# Reading a nanobody's interface with SSC5D

The binder covers a surface built mostly of loops, with a little strand and helix, where exposed backbone lies among polar and hydrophobic side chains. This surface belongs to soluble scavenger receptor cysteine-rich domain-containing protein SSC5D from Branchiostoma floridae, possibly a single domain of it.

Target sequence: MICCLGTVRLVGGNSEFEGRVEINRGGVWGTICDGNWGIEEAQVVCREIGHGGAVAAFGSAHYSQGSGTIWLNNVDCAGNEDSLSTCPLLSDVTNTCTHADDAGVQCRGW

Starting nanobody (VHH): QVQLQESGGGLVQAGGSLRLSCAASGQTSGIYAMGWFRQAPGKEREFVALIYRSNGSTYYADSVQGRFTISRDNAETTVYLQMNSLKPEDTAVYYCAAIYPSGEYSNELYFYWGQGTQVTVSS

Folding the sequences together gives this model.
């Protein structure tokens, strides 16, 4: 059985418009590491979940560490994508990070 | 294509141990990660443990952290799940998964599933 469905959520923020980014792969929520994690990636996340533009991108578990699996690192969005799932990675899928490196975003909300 | 063969399931008393194995064969060179998931009757399939191909890093569900250990053989085509201090709530069908990227540098992931092996923990 093959399952490839991305759903994105924000966790651990002070409002629904900010938090650690978690994504669903294969029915399992996991985190994203902060390799190459910048405003372009935040723009895509915020747009995908309907929270407008991005205010900031954060790394180093700014919104506290998650748990479980880490799905992605080195995500390289152009910033105009409609979904994080269409952004390429800078290199082969290689995960060498920990939850101390969890990525987060702050969205405008509009 | 990859084929996954699980083994090692069975009946065990609470507090006991089991070791599951999953052998991958066929097209194994593109595996990003291998892992274990489980599904109890009437519940959704849930994550148990994952090991990444490239560096062997491991990740666990909170419910099994400290009790279960995932590992792999030197060829990186067989993964094991050592399950210690088993509890009745660990009863489930355990599925091995092989996870592939959908293409080079793609962040889309495809899961291939084994047939499952039953683990039953009696109280």
């Amino acid at each position: 059985m093959i399952c490839c469905l991305g759903t994105v959520r924000l966790v651990g923020g002070n409002s629904e418009f900010e938090g650690r980014v978690e994504i669903n792969r294969g029915g399992v929520w996991g985190t994203i590491c902060d390799g190459n994690w910048g405003i372009e990636e935040a723009q895509v996340v915020c747009r995908e979940i309907g929270h407008g533009g991005a205010v900031a991108a954060f790394g180093s578990a700014h919104y506290s560490q998650g748990s479980g699996t880490i799905w992605l690192n080195n995500v390289d969005c152009a910033g105009n994508e409609d979904s994080l799932s269409t952004c390429p990675l800078l290199s082969d899928v290689t995960n060498t990070c920990t939850h101390a490196d969890d990525a987060g975003v702050q969205c405008r909300g509009w | 294509q990859v084929q996954l063969q699980e083994s090692g399931g069975g009946l065990v008393q609470a507090g006991g141990s089991l070791r599951l194995s999953c052998a991958a064969s066929g097209q194994t060179s593109g595996i990003y990660a291998m892992g274990w998931f489980r599904q109890a009757p009437g519940k959704e399939r849930e994550f148990v443990a994952l090991i990444y191909r490239s560096n062997g890093s491991t990740y666990y569900a909170d419910s099994v952290q400290g009790r279960f250990t995932i590992s792999r053989d030197n060829a990186e085509t067989t993964v094991y799940l050592q399950m210690n201090s088993l509890k009745p709530e660990d009863t489930a069908v355990y599925y091995c998964a092989a996870i592939y990227p959908s293409g080079e540098y793609s962040n889309e992931l495809y899961f291939y599933w084994g047939q499952g092996t039953q683990v039953t923990v009696s109280s």

All structures and outcomes here come from computational prediction, not measurement. Residues are numbered sequentially along each chain, not by an antibody scheme. Every replacement is in the binder, and each variant is built on and compared with the incumbent, the best design so far.

## 1. Position 99

Q: Ile99 in CDR3 rests against the target's Trp71. What does Ile99 to Leu do?

A: The modelled interaction gets much weaker, and the variant cannot be placed reliably on the target. Leucine is equally hydrophobic but branches farther from the backbone, so shape probably matters here.

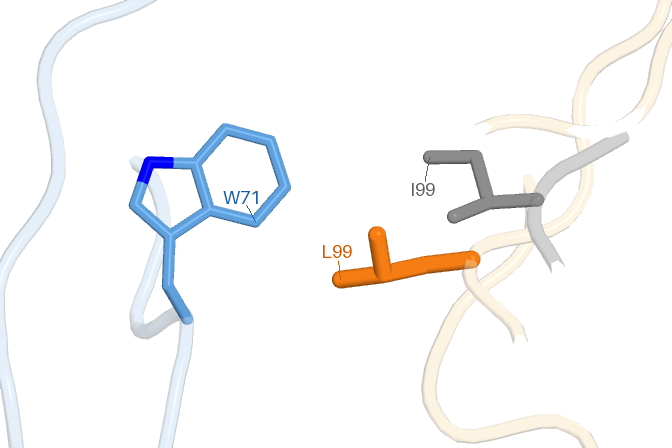
Ile99 to Leu beside target Trp71, with the old side chain gray, the new one orange and the target blue. The close-ups each come from a single predicted structure, whose polar contacts are dashed; some don't hold up in repeat predictions, and the text doesn't count them.

## 2. Position 101

Q: Pro101 in CDR3 has no consistent contact with the target. How does Pro101 to Gly fare?

A: It is predicted to impair binding, and the binder's placement becomes uncertain. Lost contacts cannot explain this; glycine may leave the loop too flexible.

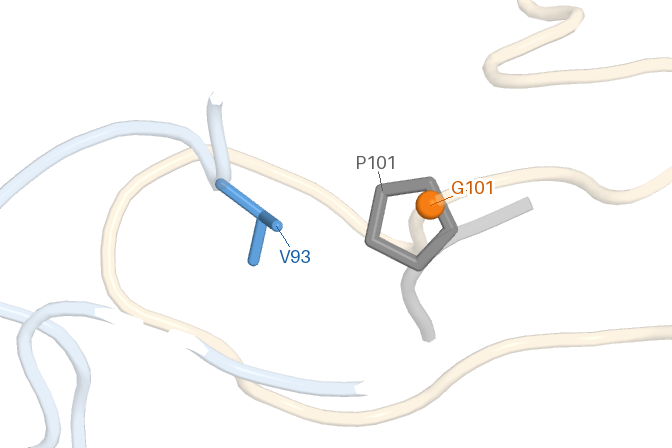
Pro101 to Gly, with target Val93.

## 3. Position 107

Q: Asn107 in CDR3 hydrogen-bonds to target Arg25 and the backbone of Leu84 and Cys87, while nestling against Leu72, Ser85 and Leu89. What follows from Asn107 to Gln?

A: The replacement is computed to be unfavorable, with no dependable binding arrangement. Glutamine keeps the amide but adds a carbon, probably overshooting these closely spaced partners.

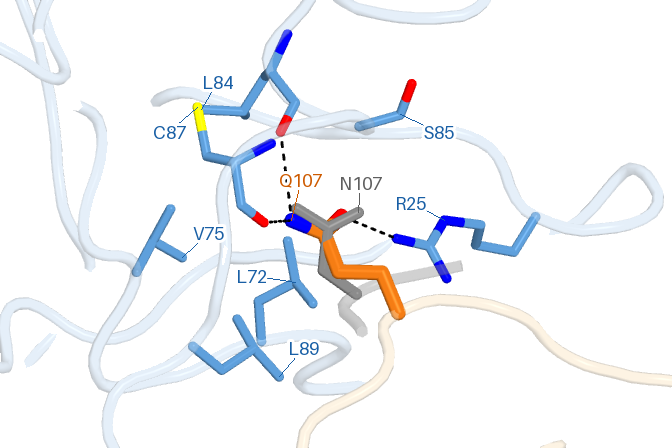
Asn107 to Gln among target Arg25, Leu72, Leu84, Ser85, Cys87 and Leu89.

## 4. Position 105

Q: Tyr105 in CDR3 shares a backbone-to-backbone hydrogen bond with target Leu89 and lies against Ser91. What is the effect of Tyr105 to Phe?

A: The modelled interaction is about the same, so the starting design remains the incumbent. Phe105 keeps the backbone bond and contacts target Leu90, Ser91 and Asp92, suggesting that the hydroxyl contributes little.

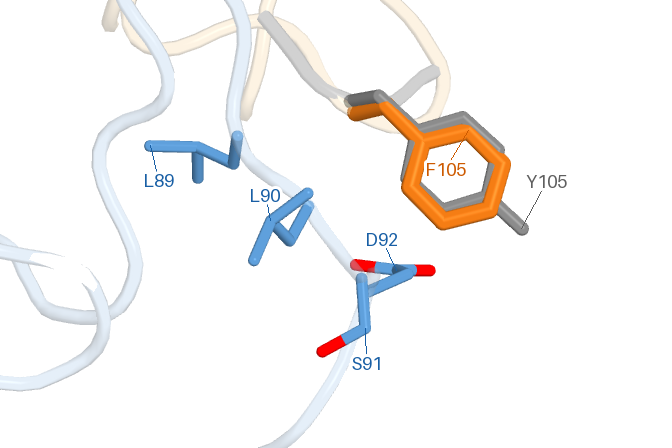
Tyr105 to Phe near target Leu89, Leu90, Ser91 and Asp92.

## 5. Positions 52 and 110

Q: Tyr52 in CDR2 hydrogen-bonds to target Thr69 and the backbone of Ile70, while Tyr110 in CDR3 has no regular partner. What happens with Tyr52 to Phe and Tyr110 to Glu?

A: The modelled interaction gets much stronger, and this variant becomes the incumbent. Phe52 only grazes target Thr69, Ile70 and Asn95, and Glu110 makes no lasting contact.

Elsewhere, binder Ser106 and Asn107 gain hydrogen bonds to the backbone of target Ser85, and Glu108 forms a salt bridge with target Arg25. Binder Tyr32 leaves target Val93, and Tyr105 leaves target Leu89 and Ser91. A reseated CDR3 may explain the gain, but neither replacement can be credited alone.

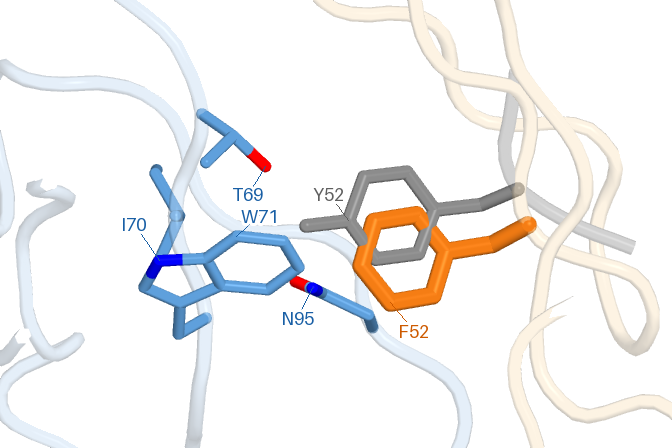
Tyr52 to Phe beside target Thr69, Ile70, Trp71 and Asn95.

## 6. Positions 55, 99 and 107

Q: Asn55 in CDR2 hydrogen-bonds to the backbone of target Asn95, Ile99 meets target Trp71, and Asn107 holds its network around target Arg25 and Ser85. What comes of Asn55 to Gln, Ile99 to Tyr and Asn107 to Glu?

A: Together they are predicted to impair binding greatly, and no trustworthy complex emerges. All three enlarge a contacting side chain. Crowding is plausible, given the earlier results at 99 and 107.

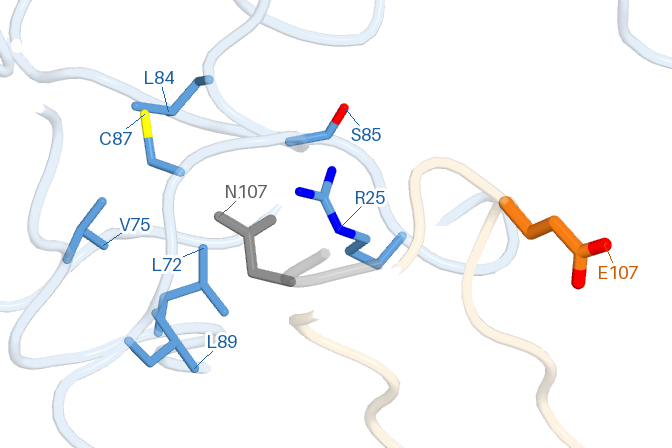
Asn107 to Glu, laid onto the earlier design's pose, among target Arg25, Leu72, Leu84, Ser85, Cys87 and Leu89.

## 7. Positions 59 and 111

Q: Tyr59 in CDR2 lies along target Thr69 and Ile70 and hydrogen-bonds to the backbone of Cys97. Phe111 in CDR3 covers target Arg25, Gly26 and Trp71. How do Tyr59 to Ile and Phe111 to Ser fare?

A: The pair is computed to be highly unfavorable, leaving the binder's position unresolved. Removing both rings and the tyrosine hydroxyl probably strips support from separate parts of the interface.

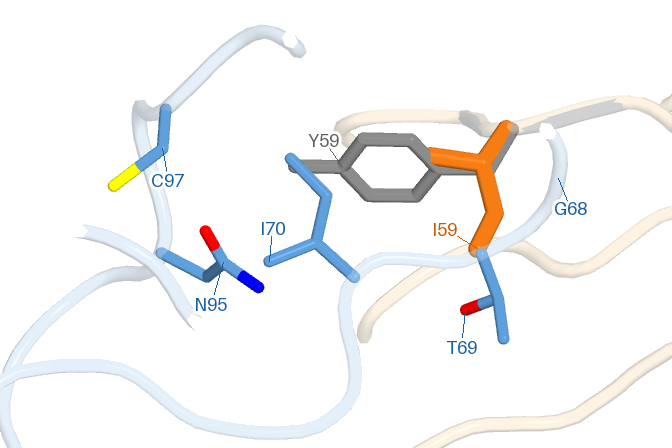
Tyr59 to Ile, overlaid on the earlier design's pose, with target Thr69, Ile70 and Cys97.

## 8. Positions 32, 54 and 59

Q: Tyr32 in CDR1 now hydrogen-bonds to the backbone of target Trp71, Ser54 in CDR2 brushes target Thr94, and Tyr59 reaches target Cys97. What do Tyr32 to Trp, Ser54 to His and Tyr59 to His do?

A: The modelled interaction gets far weaker, with no reliable docking. The new rings may be unable to reproduce the tyrosines' hydrogen bonds, although the three effects cannot be separated.

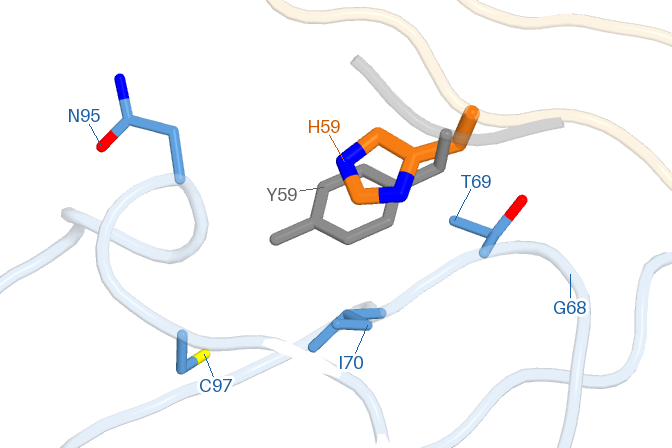
Tyr59 to His near target Thr69, Ile70 and Cys97.

## 9. Positions 52, 54 and 59

Q: Phe52 skims target Thr69, Ile70 and Asn95, Ser54 skims Thr94, and Tyr59 spans Thr69, Ile70 and Cys97. What results from Phe52 to Arg, Ser54 to Ile and Tyr59 to Trp?

A: A large impairment of binding is predicted. Arg52 hydrogen-bonds to target Thr94 and Ile54 grazes Asn95, while Trp59 sits against Gly68 without the Cys97 bond. Binder Tyr32 now leans on target Trp71, but Ile99 loses it. The bulkier CDR2 may push the binder out of register.

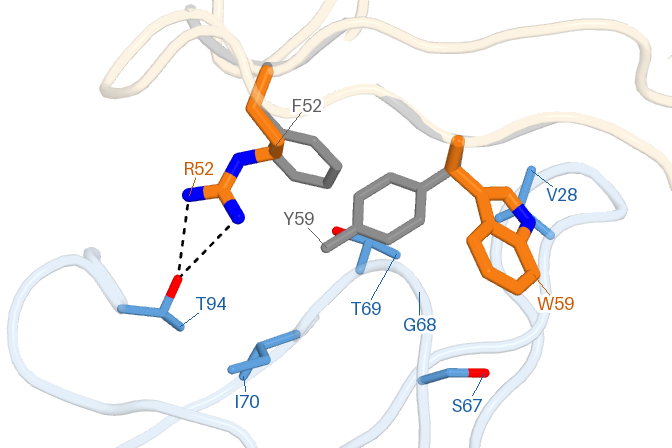
Tyr59 to Trp and Phe52 to Arg, with the old binder laid onto the new pose, near target Gly68, Thr69, Ile70 and Thr94.

## 10. Positions 32 and 55

Q: Tyr32 and Asn55 hydrogen-bond to the backbone of target Trp71 and Asn95, respectively. What follows from Tyr32 to Phe and Asn55 to Thr?

A: The modelled interaction weakens sharply. Phe32 has no stable contact, and Thr55 only brushes target Thr94. Binder Tyr105 regains target Leu89 and Ser91, but bonds to the backbone of target Cys97 and Ser85 disappear. Losing these polar anchors probably loosens the fit.

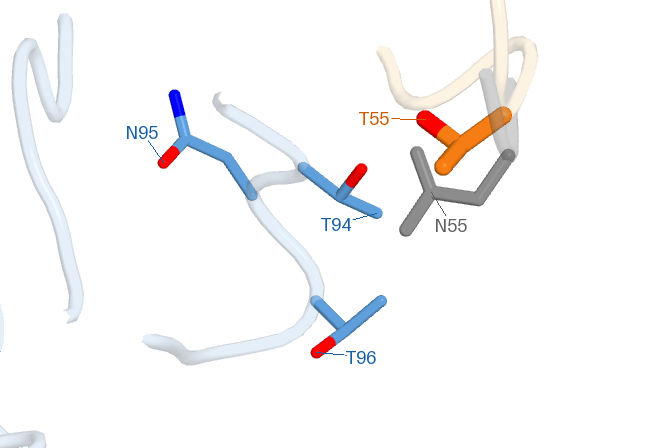
Asn55 to Thr beside target Thr94, Asn95 and Thr96.

## 11. Positions 33, 53 and 57

Q: Ala33 in CDR1 and Arg53 in CDR2 have no regular partners, while Ser57 in CDR2 hydrogen-bonds to the backbone of target Asn95. What happens with Ala33 to Met, Arg53 to Trp and Ser57 to Gly?

A: The combination is predicted to improve binding and becomes the incumbent. Met33 reaches target Trp71, whereas Trp53 and Gly57 make no persistent contact. Flexible, hydrophobic methionine suits an aromatic face and may outweigh the lost bond, though its effect is not isolated.

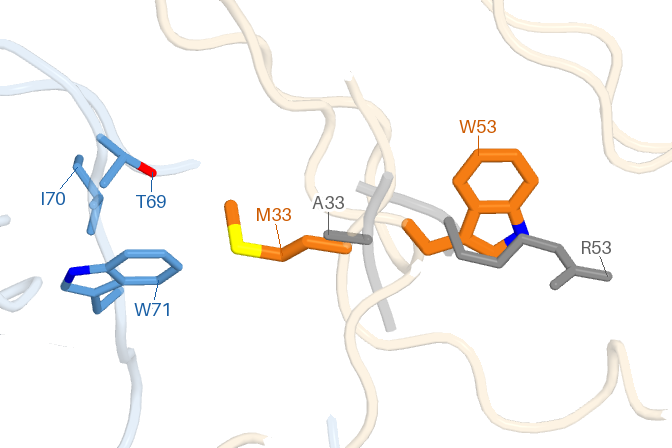
Ala33 to Met and Arg53 to Trp, with target Thr69, Ile70 and Trp71.

## 12. Positions 50, 54 and 106

Q: Leu50 in CDR2 presses against target Trp71, Ser54 is now free of contacts, and Ser106 in CDR3 hydrogen-bonds to the backbone of target Ser85. How do Leu50 to Pro, Ser54 to Phe and Ser106 to Asn fare?

A: They are computed to be strongly unfavorable. Pro50 only grazes target Thr69, Phe54 grazes Thr94 and Asn95, and Asn106 grazes Leu89. Binder Asn107 also loses bonds to target Arg25 and Ser85. Proline gives up the Trp71 contact and may distort its own strand.

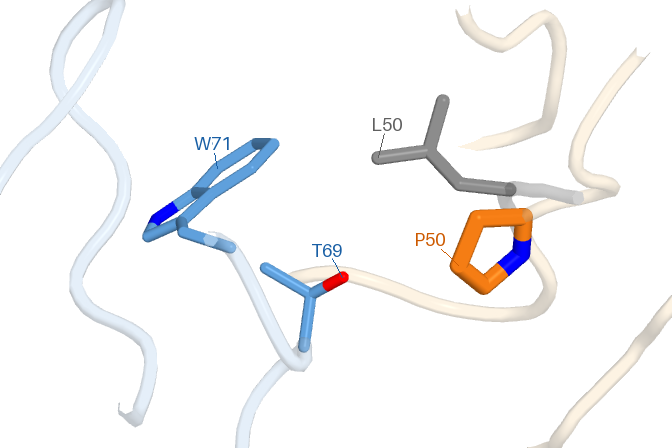
Leu50 to Pro beside target Thr69 and Trp71.

## 13. Position 101

Q: Pro101 still has no consistent partner on the target. What does Pro101 to Leu do?

A: The modelled interaction gets stronger, making this the new incumbent. Leu101 settles against target Leu89. It probably supplies a hydrophobic contact that neither proline nor glycine can reach.

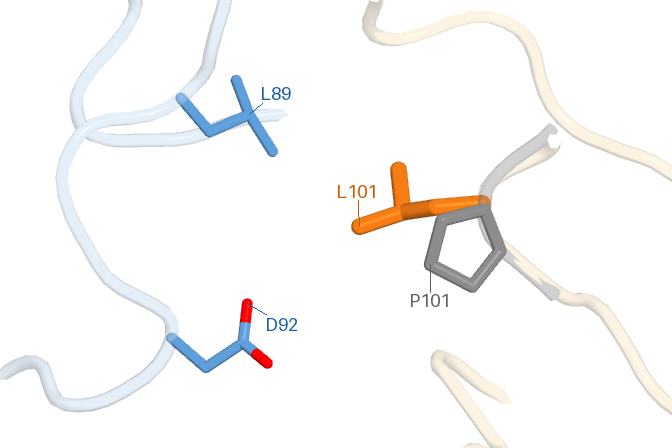
Pro101 to Leu near target Leu89 and Asp92.

## 14. Positions 32, 105 and 107

Q: Tyr32 bonds to the backbone of target Trp71 and contacts Leu89, Tyr105 skims target Thr86, Cys87 and Pro88, and Asn107 retains its network. What comes of Tyr32 to His, Tyr105 to Lys and Asn107 to Asp?

A: The set is predicted to impair binding severely, and the complex cannot be modelled with confidence. Aspartate matches asparagine's size but cannot donate side-chain hydrogen bonds to backbone carbonyls. That is one possible cause, alongside the loss of both tyrosines.

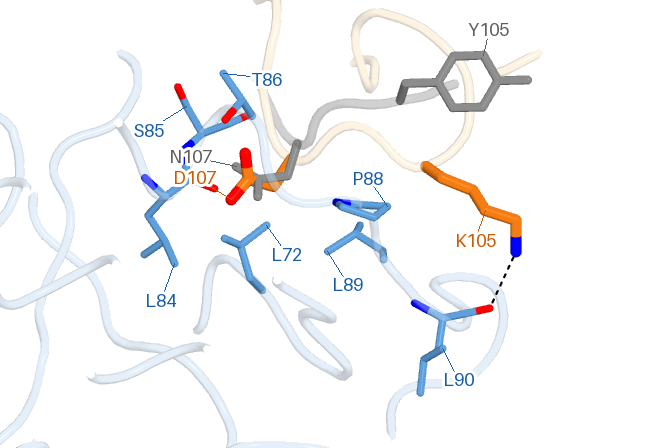
Asn107 to Asp and Tyr105 to Lys, with target Leu72, Leu84, Ser85, Thr86, Pro88 and Leu89.

## 15. Position 102

Q: Ser102 in CDR3 makes no sustained contact with the target. What is the effect of Ser102 to Val?

A: Predicted binding is essentially unchanged, and the incumbent stays. Val102 also finds no partner, so its hydrophobic surface presumably has nothing to cover.

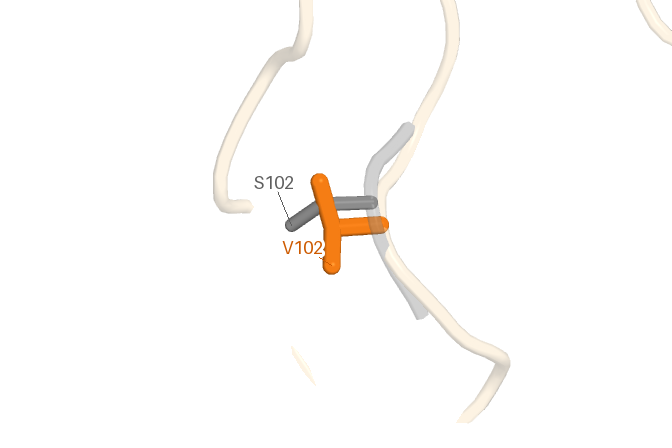
Ser102 to Val, with no target residue close enough to be drawn.

## 16. Positions 50, 54 and 111

Q: Leu50 contacts target Trp71, Ser54 has no partner, and Phe111 covers target Arg25, Gly26 and Trp71. What results from Leu50 to Pro, Ser54 to Gly and Phe111 to Val?

A: The modelled interaction becomes much weaker. Pro50 and Gly54 make no lasting contact, and Val111 keeps target Gly26 and Trp71 but misses Arg25. Binder Phe37 leaves target Val28, and Tyr59 trades its bond to target Cys97 for one to Ile70. Smaller side chains around target Trp71 may let the binder slip.

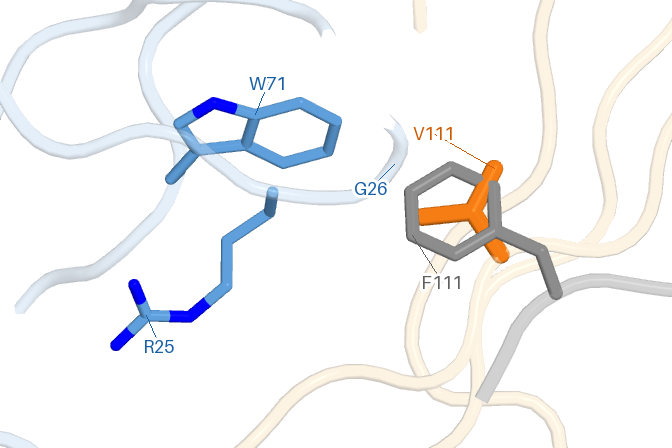
Phe111 to Val beside target Arg25, Gly26 and Trp71.

## 17. Positions 55 and 59

Q: Asn55 now only brushes target Asn95 and Thr96, while Tyr59 contacts target Thr69 and Ile70 and bonds to Cys97. What do Asn55 to Thr and Tyr59 to Asp do?

A: The computed effect is very unfavorable. Thr55 contacts target Thr94 and bonds to the backbone of Asn95. Asp59 touches target Thr69 and bonds to the backbone of Ile70, but loses Cys97. The new bonds apparently cannot make up for tyrosine's ring and reach.

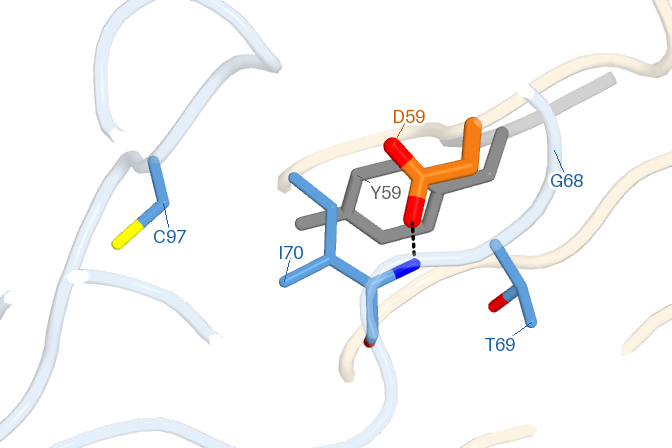
Tyr59 to Asp near target Thr69, Ile70 and Cys97.

## 18. Positions 55, 101 and 108

Q: Asn55 skims target Asn95 and Thr96, Leu101 meets target Leu89, and Glu108 in CDR3 hydrogen-bonds to target Ser85. What happens with Asn55 to Phe, Leu101 to Trp and Glu108 to Lys?

A: They are predicted to impair binding substantially. Phe55 rests on target Thr94 and Trp101 keeps Leu89, but Lys108 merely grazes Ser85. Binder Asn107 loses its backbone bond to target Arg25. Reversing the charge near that arginine may contribute, as may the added bulk.

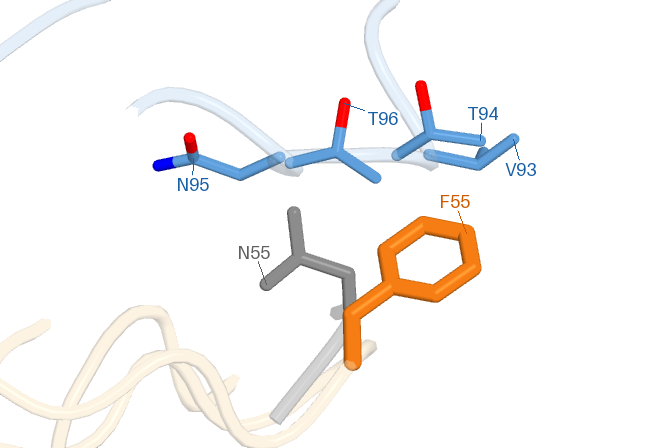
Asn55 to Phe beside target Val93, Thr94, Asn95 and Thr96.

## The resulting design

Variant 13 is the best overall, with a confidently modelled interface and much stronger predicted binding than the start. It carries Ala33 to Met, Tyr52 to Phe, Arg53 to Trp, Ser57 to Gly, Pro101 to Leu and Tyr110 to Glu.

Final sequence: QVQLQESGGGLVQAGGSLRLSCAASGQTSGIYMMGWFRQAPGKEREFVALIFWSNGGTYYADSVQGRFTISRDNAETTVYLQMNSLKPEDTAVYYCAAIYLSGEYSNELEFYWGQGTQVTVSS

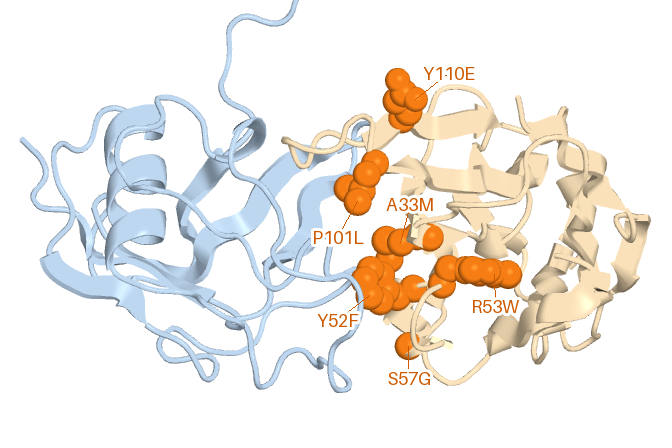
The whole final complex, with the target pale blue, the binder pale orange and side chains that differ from the start as orange spheres.

## What this target wants

The predictions favor hydrophobic side chains around target Trp71, supplied by binder Met33, Leu50, Ile99, Leu109 and Phe111. Binder Leu101 covers target Leu89, and framework Phe37 and Phe47 cover target Val28.

They also favor precisely placed polar groups: binder Asn107 between target Arg25 and the backbone of Leu84, Ser85 and Cys87, Glu108 at target Ser85, and tyrosines at 32 and 59 reaching the backbone of target Trp71 and Cys97.

The models argue against leucine at binder position 99, glycine at 101 and glutamine at 107. On evidence from combined replacements only, they also discourage proline at 50, smaller residues at 111, charge at 107, lysine at 108 and replacing Tyr32 or Tyr59. Positions 102 and 105 tolerate the single replacements tried, with no predicted gain.